The binder covers a stretch of a tetratricopeptide repeat protein from Planktothrix sp. This surface takes in a leucine-rich helix near the N-terminus, a proline-containing loop, a short basic helix, and helices near the C-terminus that display tyrosines and asparagines. The binder is an 85-residue minibinder with three helices. All structures and binding effects here are computed, and none has been measured.

Target sequence: MNSRLGLIALFTLLTSLTLTIPSPLLLGKKFERGNRVFAQTVTERKAEADRLFNQGIQQYTTSQYQAAIQSWETALNIYREIGDRNGEGNTLNNLGNAYYSLGQYQKAIEFYQQSLT

Starting binder: MSEEEQIREIKKLIVAYGRKQYNEAVAELKENFEEDMEELREFFEDGDIDEEEYKEYREEIIETFNEYMAKLKDPNELIKEAEKE

This is the structural model for those sequences.
């Protein structure tokens, strides 16, 4: 049983799987006061990416690794579109976790390396 | 690269990311908190919200900050905890 080494990796993986940073609570309120135009599109895109990110977590924790990859690839595209670097990095790391769980270690390495740039 | 070498590299990369992510998440939480407090102050000074609304938003901003700071786990602390078990 290799529990001590696997435990460290597990704790690191679990930290990455759960961490999303909320937008500022007052984001966009500046423009409500006399202007009906609101920067809702970025906020709505972030909410969709966060939903897909969390959906991927549920899929991953129930061993649906291919479904998790699909959810996270879509979330990744949105995070890149809106410039959310925290979301991008977390999603890339989780894609690494999914490929690791599939035994595709070289692919996992490629995603982990992207998460560090 | 052998499978054993790949797994060793993966463990190294996961730890490296955990450290990077922790530092960046702390910085982003602090930046978001400061931005929210500045916007809230401006709304109150401009008359857009009253004192009761100001206190309510302020409490929510503080609660959100404390909640997410408590969720962050320093990778070095996680490693120490795992080694104790």

Each trial mutates the parent sequence, the best design so far, and is compared with it.

## Trial 1: Gly18

Problem: What does Gly18Ile, in the binder's first helix, do to predicted binding?

Solution: Computed binding goes up. Glycine makes no lasting contact, whereas isoleucine reaches target Leu14. Binder Leu78 also meets Leu14, and binder Leu13 gains target Leu116, although binder Tyr17 loses its backbone hydrogen bonds. Added nonpolar contact, and perhaps a steadier helix, may explain the gain. Gly18Ile enters the parent sequence.

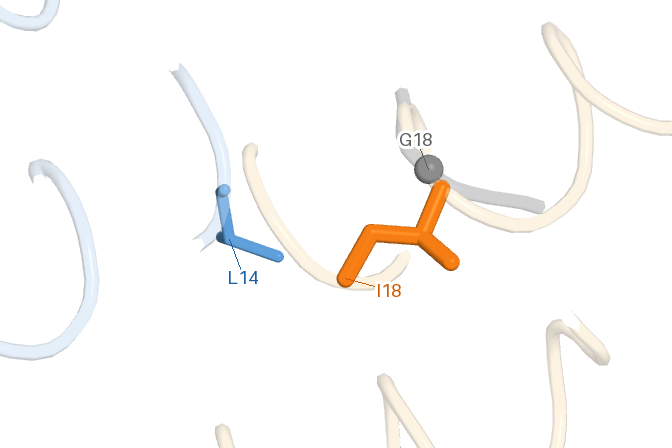
Gly18Ile beside target Leu14, with the old residue in gray, the new side chain in orange and the target in blue. Only one of the repeated predictions is pictured each time, with dashes for its possible hydrogen bonds; the text follows the consensus of the predictions, so the two can differ.

## Trial 2: Lys20 and Ala25

Problem: How does the first helix take Lys20Phe together with Ala25Ile?

Solution: The pair is a predicted loss. Phenylalanine keeps lysine's contact with target Leu116 but cannot hydrogen-bond to the backbone of target Ser115. Isoleucine touches target Ile21, as alanine already does. The missing bond may matter, though the two effects cannot be separated.

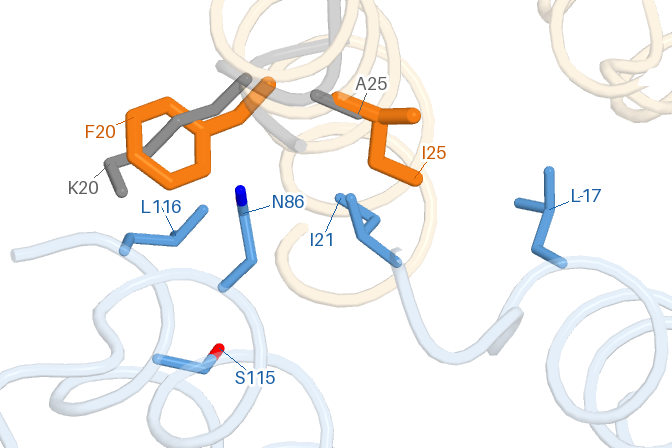
Lys20Phe and Ala25Ile with target Ile21, Ser115 and Leu116.

## Trial 3: Gln6 and Tyr68

Problem: What follows from Gln6Phe in the first helix and Tyr68Ile in the second?

Solution: Computed binding goes down sharply. In the parent sequence, Gln6 lies against target Tyr105 and Ile109 and hydrogen-bonds to Gln106, while binder Tyr68 covers target Leu19 and Pro22. The model cannot place the mutant reliably, so there are no new contacts to interpret, and either mutation could be responsible.

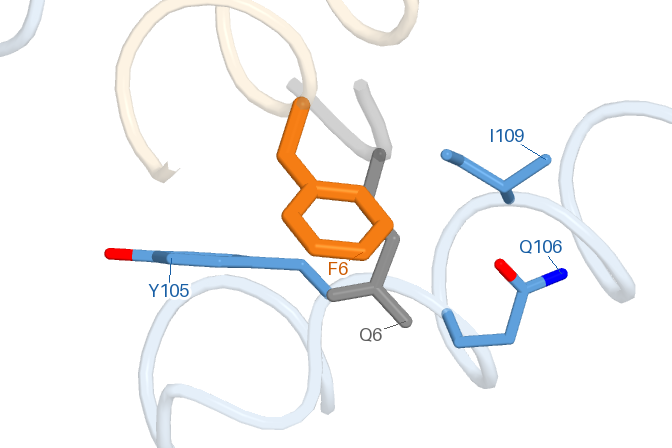
Gln6Phe with target Tyr105, Gln106 and Ile109.

## Trial 4: Ile14

Problem: Does Ile14Gln, in the first helix, help or hurt?

Solution: It is expected to hurt. Isoleucine sits against target Phe11 and Tyr112. Glutamine keeps Tyr112, even hydrogen-bonding to it, but exchanges Phe11 for Leu7. These aromatic rings seem to favor a hydrocarbon neighbor over an amide.

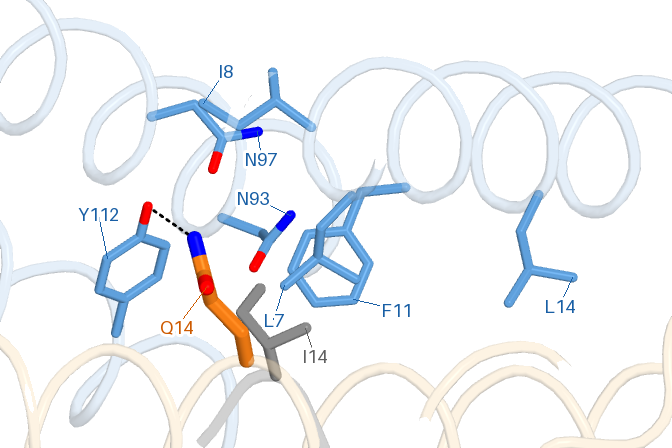
Ile14Gln with target Leu7, Phe11 and Tyr112.

## Trial 5: Glu3 and Phe43

Problem: What happens with Glu3Tyr and Phe43Met, at opposite ends of the first helix?

Solution: This design is less likely to bind, by the model. Position 3 touches target Tyr105 either way. Phenylalanine spans target Leu26, Lys30 and Arg33, but methionine reaches only Lys29, and the salt bridge to Lys30 passes from binder Glu39 to Glu35. Reduced coverage is a plausible cause, though neither mutation is tested alone.

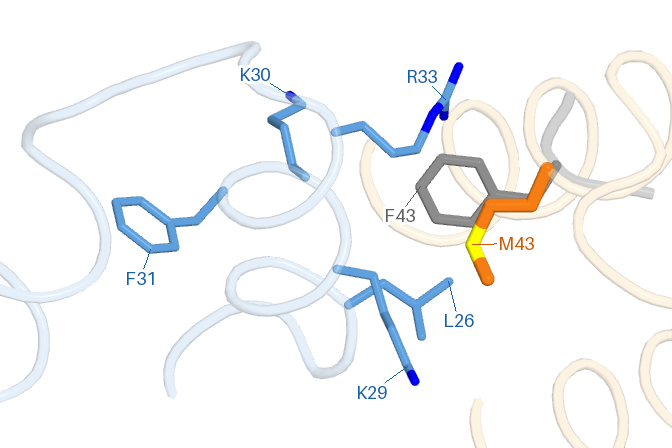
Phe43Met with target Leu26, Lys29, Lys30 and Arg33.

## Trial 6: Glu28

Problem: What is the effect of Glu28Tyr, midway along the first helix?

Solution: Computed binding goes down. Glutamate lies near target Asp84, a like charge, but also rests on target Ile21. Tyrosine gives up that contact and only grazes the target loop from Pro22 to Leu25 as the binder shifts. Relieving a repulsion apparently does not make up for a poorer fit.

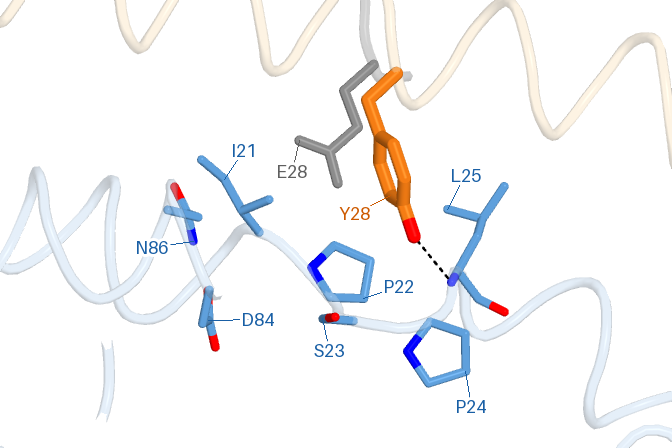
Glu28Tyr with target Ile21 through Leu25 and Asp84.

## Trial 7: Tyr68

Problem: How does the second helix fare with Tyr68Gln?

Solution: The result is a predicted loss. Tyrosine covers target Leu19 and Pro22, while glutamine retains only Pro22. Aromatic rings stack well against proline, and a flexible amide is probably a poor substitute.

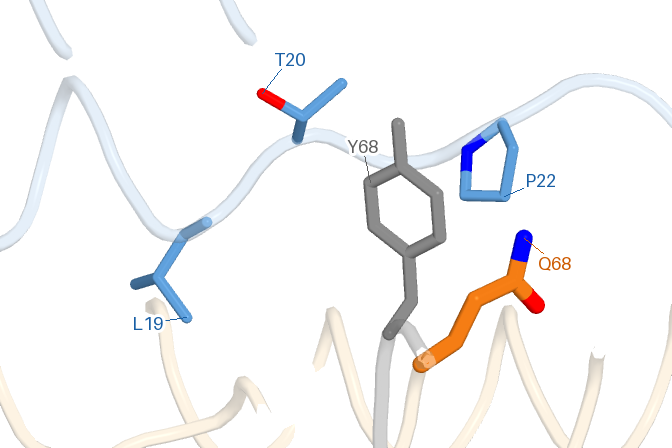
Tyr68Gln with target Leu19, Thr20 and Pro22.

## Trial 8: Lys11 and Glu60

Problem: Lys11Arg in the first helix and Glu60Asp in the second both preserve charge. Does predicted binding change?

Solution: Computed binding goes down. Lysine touches target Leu7 and glutamate touches target Leu25, presumably through their carbon chains. Neither replacement holds a contact, and the binder moves. Preserving charge does not preserve fit, though which mutation matters more is unresolved.

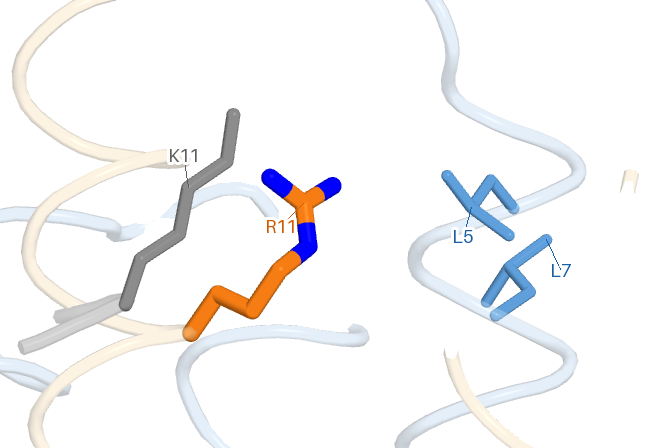
Lys11Arg with target Leu5 and Leu7.

## Trial 9: Met1 and Asp48

Problem: What comes of Met1Ile at the N-terminus and Asp48Asn in the loop after the first helix?

Solution: Together they are expected to hurt. Methionine only brushes target Ile109, whereas aspartate forms a salt bridge with target Arg33. Neither new residue keeps a steady contact. Losing Arg33 with nothing in return may contribute, but the mutations are not separated.

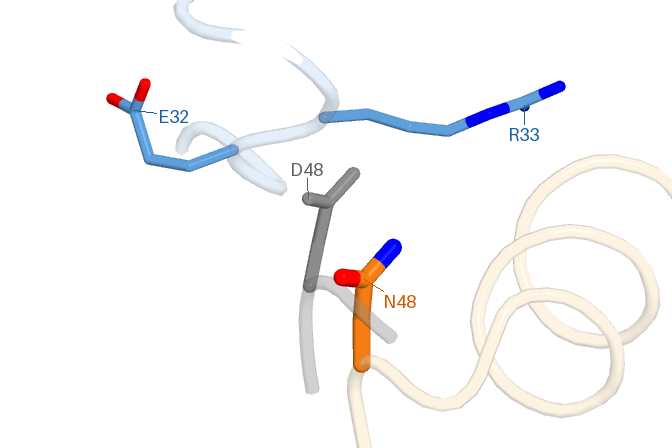
Asp48Asn with target Glu32 and Arg33.

## Trial 10: Met1 and Glu60

Problem: And if the terminal Met1Tyr accompanies Glu60Met in the second helix?

Solution: The model makes this design less likely to bind. Position 1 swaps a faint contact with target Ile109 for a faint one with Gln106, and the new methionine only skims target Leu25, where glutamate rests. These modest changes do not clearly explain the result.

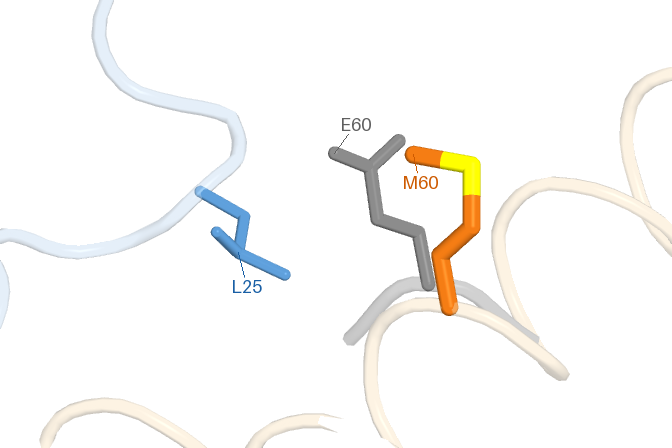
Glu60Met beside target Leu25.

## Trial 11: Leu40

Problem: What does Leu40Gln do, late in the first helix?

Solution: It brings a predicted loss. Leucine lies against target Leu26, while glutamine leaves it and merely grazes target Lys30 as the binder shifts. An amide is probably ill suited to that nonpolar partner.

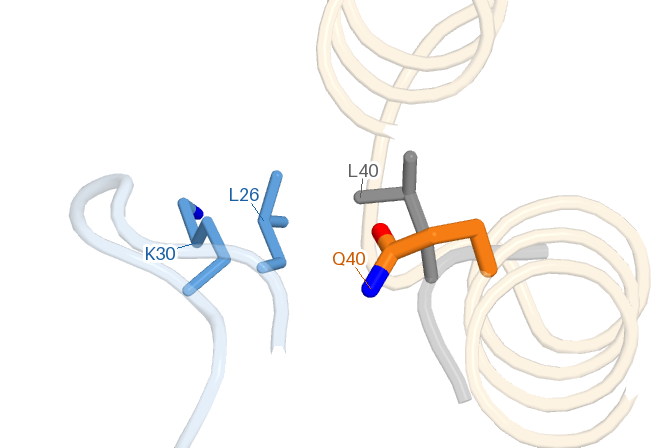
Leu40Gln with target Leu26 and Lys30.

## Trial 12: Gln6 and Phe43

Problem: Are Gln6Glu and Phe43Leu, both in the first helix, tolerated?

Solution: Computed binding goes down. Glutamate stays against target Tyr105 and Ile109 but loses the hydrogen bond to Gln106. Leucine touches target Lys29 and Arg33, giving up phenylalanine's contacts with Leu26 and Lys30. Binder Glu39 also loses its salt bridge to Lys30, as in trial 5. Either mutation could be the cause.

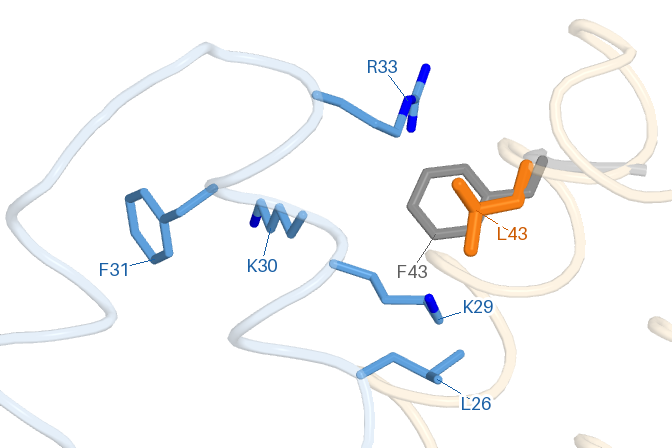
Phe43Leu with target Leu26, Lys29, Lys30 and Arg33.

## Trial 13: Leu29

Problem: What happens with Leu29Gly, in the middle of the first helix?

Solution: The mutation is expected to hurt. Leucine meets target Ile21, but glycine has no side chain to offer, and the binder changes position. Glycine may also loosen the helix.

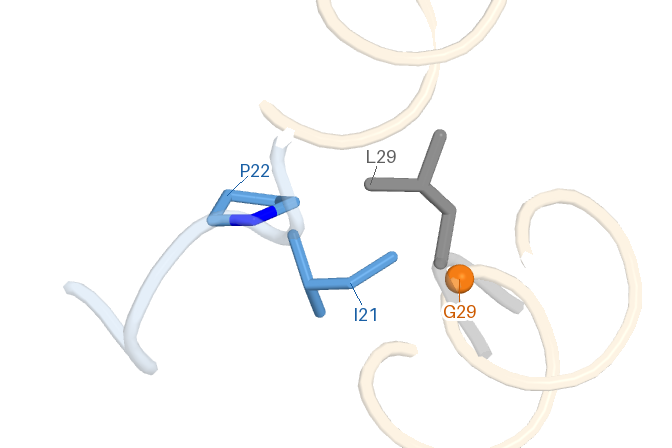
Leu29Gly with target Ile21 and Pro22.

## Trial 14: Leu40

Problem: Does Leu40Ile, an exchange of isomers in the first helix, make a difference?

Solution: Computed binding goes down. Both residues touch target Leu26, so the local contacts do not explain it. Given the glutamine result, this site may need leucine's shape as well as its nonpolar character. Binder Ile10 loses target Phe11, and binder Leu13 loses target Leu116, but those losses recur with many unrelated mutations and say little about this position.

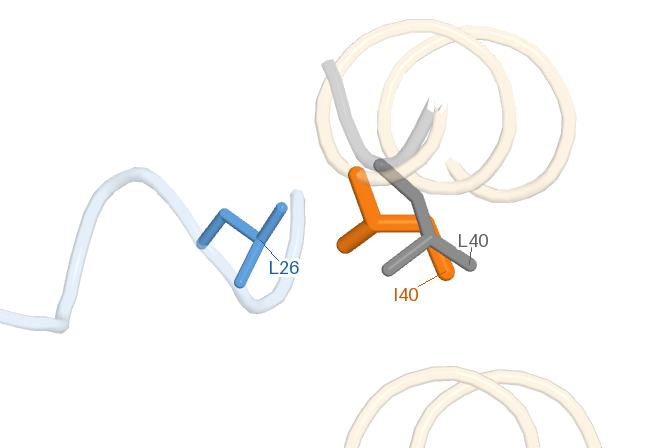
Leu40Ile beside target Leu26.

## Trial 15: Tyr17 and Asp48

Problem: What is the outcome of Tyr17Phe in the first helix with Asp48Gln in the following loop?

Solution: The pair is a predicted gain. Tyrosine touches target Asn90 and Asn93 and hydrogen-bonds to Asn90. Phenylalanine loses that bond but keeps both neighbors and adds target Gly89 and Ser115, perhaps seating better without the hydroxyl. Glutamine replaces the salt bridge to target Arg33 with a simple contact, which asparagine lacks in trial 9. Binder Ile18 loses touch with target Leu14. Neither mutation can take sole credit, and both join the parent sequence.

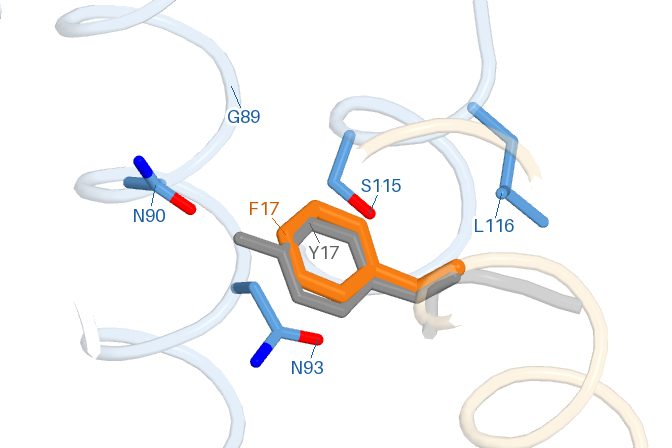
Tyr17Phe with target Gly89, Asn90, Asn93 and Ser115.

## Trial 16: Tyr68

Problem: How does Tyr68Leu, in the second helix, compare with the new parent sequence?

Solution: It is less likely to bind, by the model. Leucine touches target Pro22 as tyrosine does, but the binder shifts and its Asn32 loses a hydrogen bond to the Pro22 backbone. With the glutamine and isoleucine variants, this suggests that the ring helps position the binder on the loop.

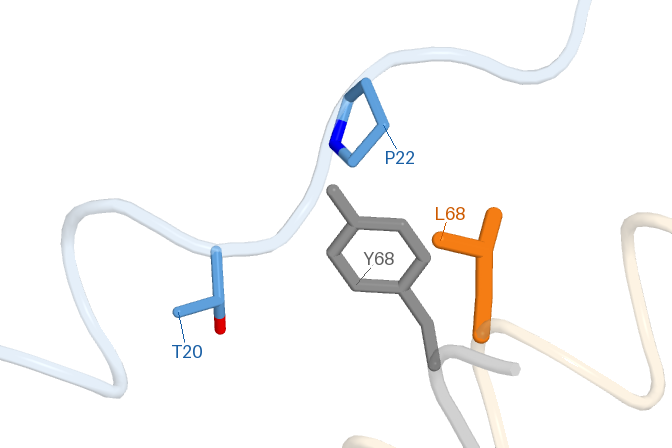
Tyr68Leu with target Thr20 and Pro22.

## Trial 17: Ala82

Problem: What does Ala82Val do in the third helix?

Solution: Computed binding goes up. Alanine scarcely reaches target Leu10, whereas valine settles against it, and binder Tyr68 regains target Leu19. The slightly larger side chain appears to fill a nonpolar gap. Ala82Val is carried forward.

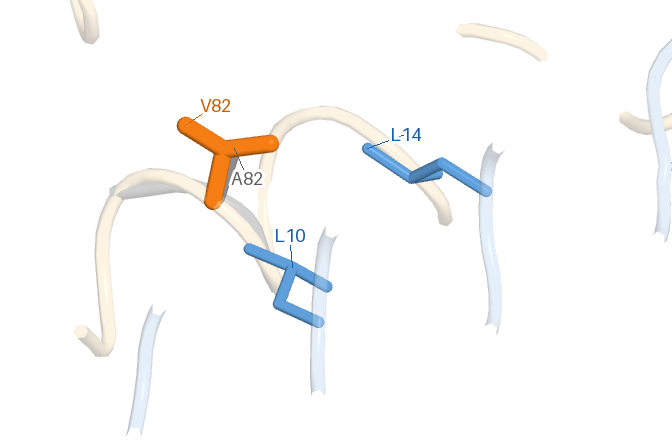
Ala82Val with target Leu10 and Leu14.

## Trial 18: Glu60

Problem: What follows when Glu60Arg reverses a charge in the second helix?

Solution: Computed binding is about unchanged, and the parent sequence stays. Arginine only skims target Leu25, where glutamate rests. Neither that contact nor the negative charge seems essential, so the losses in trials 8 and 10 cannot simply be blamed on removing glutamate.

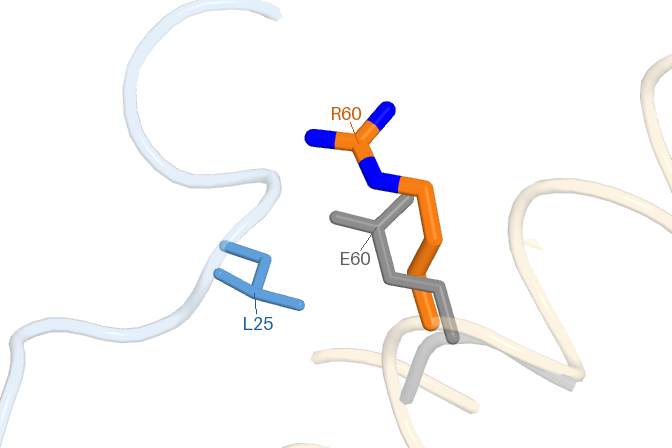
Glu60Arg beside target Leu25.

## What the target favors

The best design comes from trial 17 and carries Tyr17Phe, Gly18Ile, Asp48Gln and Ala82Val. Its modelled interface is confident, and it shows a large predicted gain over the start.

Final binder: MSEEEQIREIKKLIVAFIRKQYNEAVAELKENFEEDMEELREFFEDGQIDEEEYKEYREEIIETFNEYMAKLKDPNELIKEVEKE

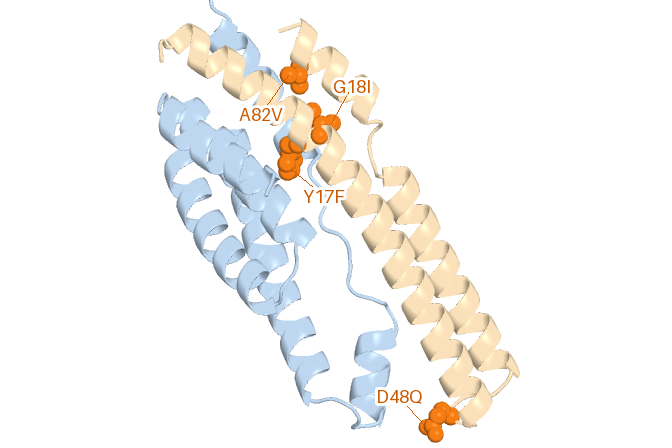
The final complex, with the target in pale blue, the binder in pale orange and side chains that differ from the start as orange spheres.

The predictions favor nonpolar coverage of the target's N-terminal helix: binder Ile10 and Ile14 against Phe11, Leu78 against Leu14, and Val82 against Leu10. Isoleucine is preferred to glycine at binder position 18, although its direct contact does not persist. On the target's C-terminal helices, binder Ile10 and Leu13 cover Ile109 and Tyr112, while binder Phe17, introduced alongside Gln48, lies against Asn90 and Asn93.

Around the target loop, the predictions favor binder Leu29 and Glu28 against Ile21, the ring of binder Tyr68 over Pro22, and leucine specifically at binder position 40 against Leu26. Binder Asn32 and Asp36 hydrogen-bond to the target backbone here, and binder Glu39 pairs with target Lys30 and Arg33, though these three are never mutated. Binder Gln6, Lys11, Lys20 and Phe43 look worth keeping, on evidence from paired mutations only.

The predictions disfavor glutamine at binder positions 14, 40 and 68, glycine at 29 and tyrosine at 28. A new hydrogen bond or a removed repulsion is not expected to help if it costs a close nonpolar fit.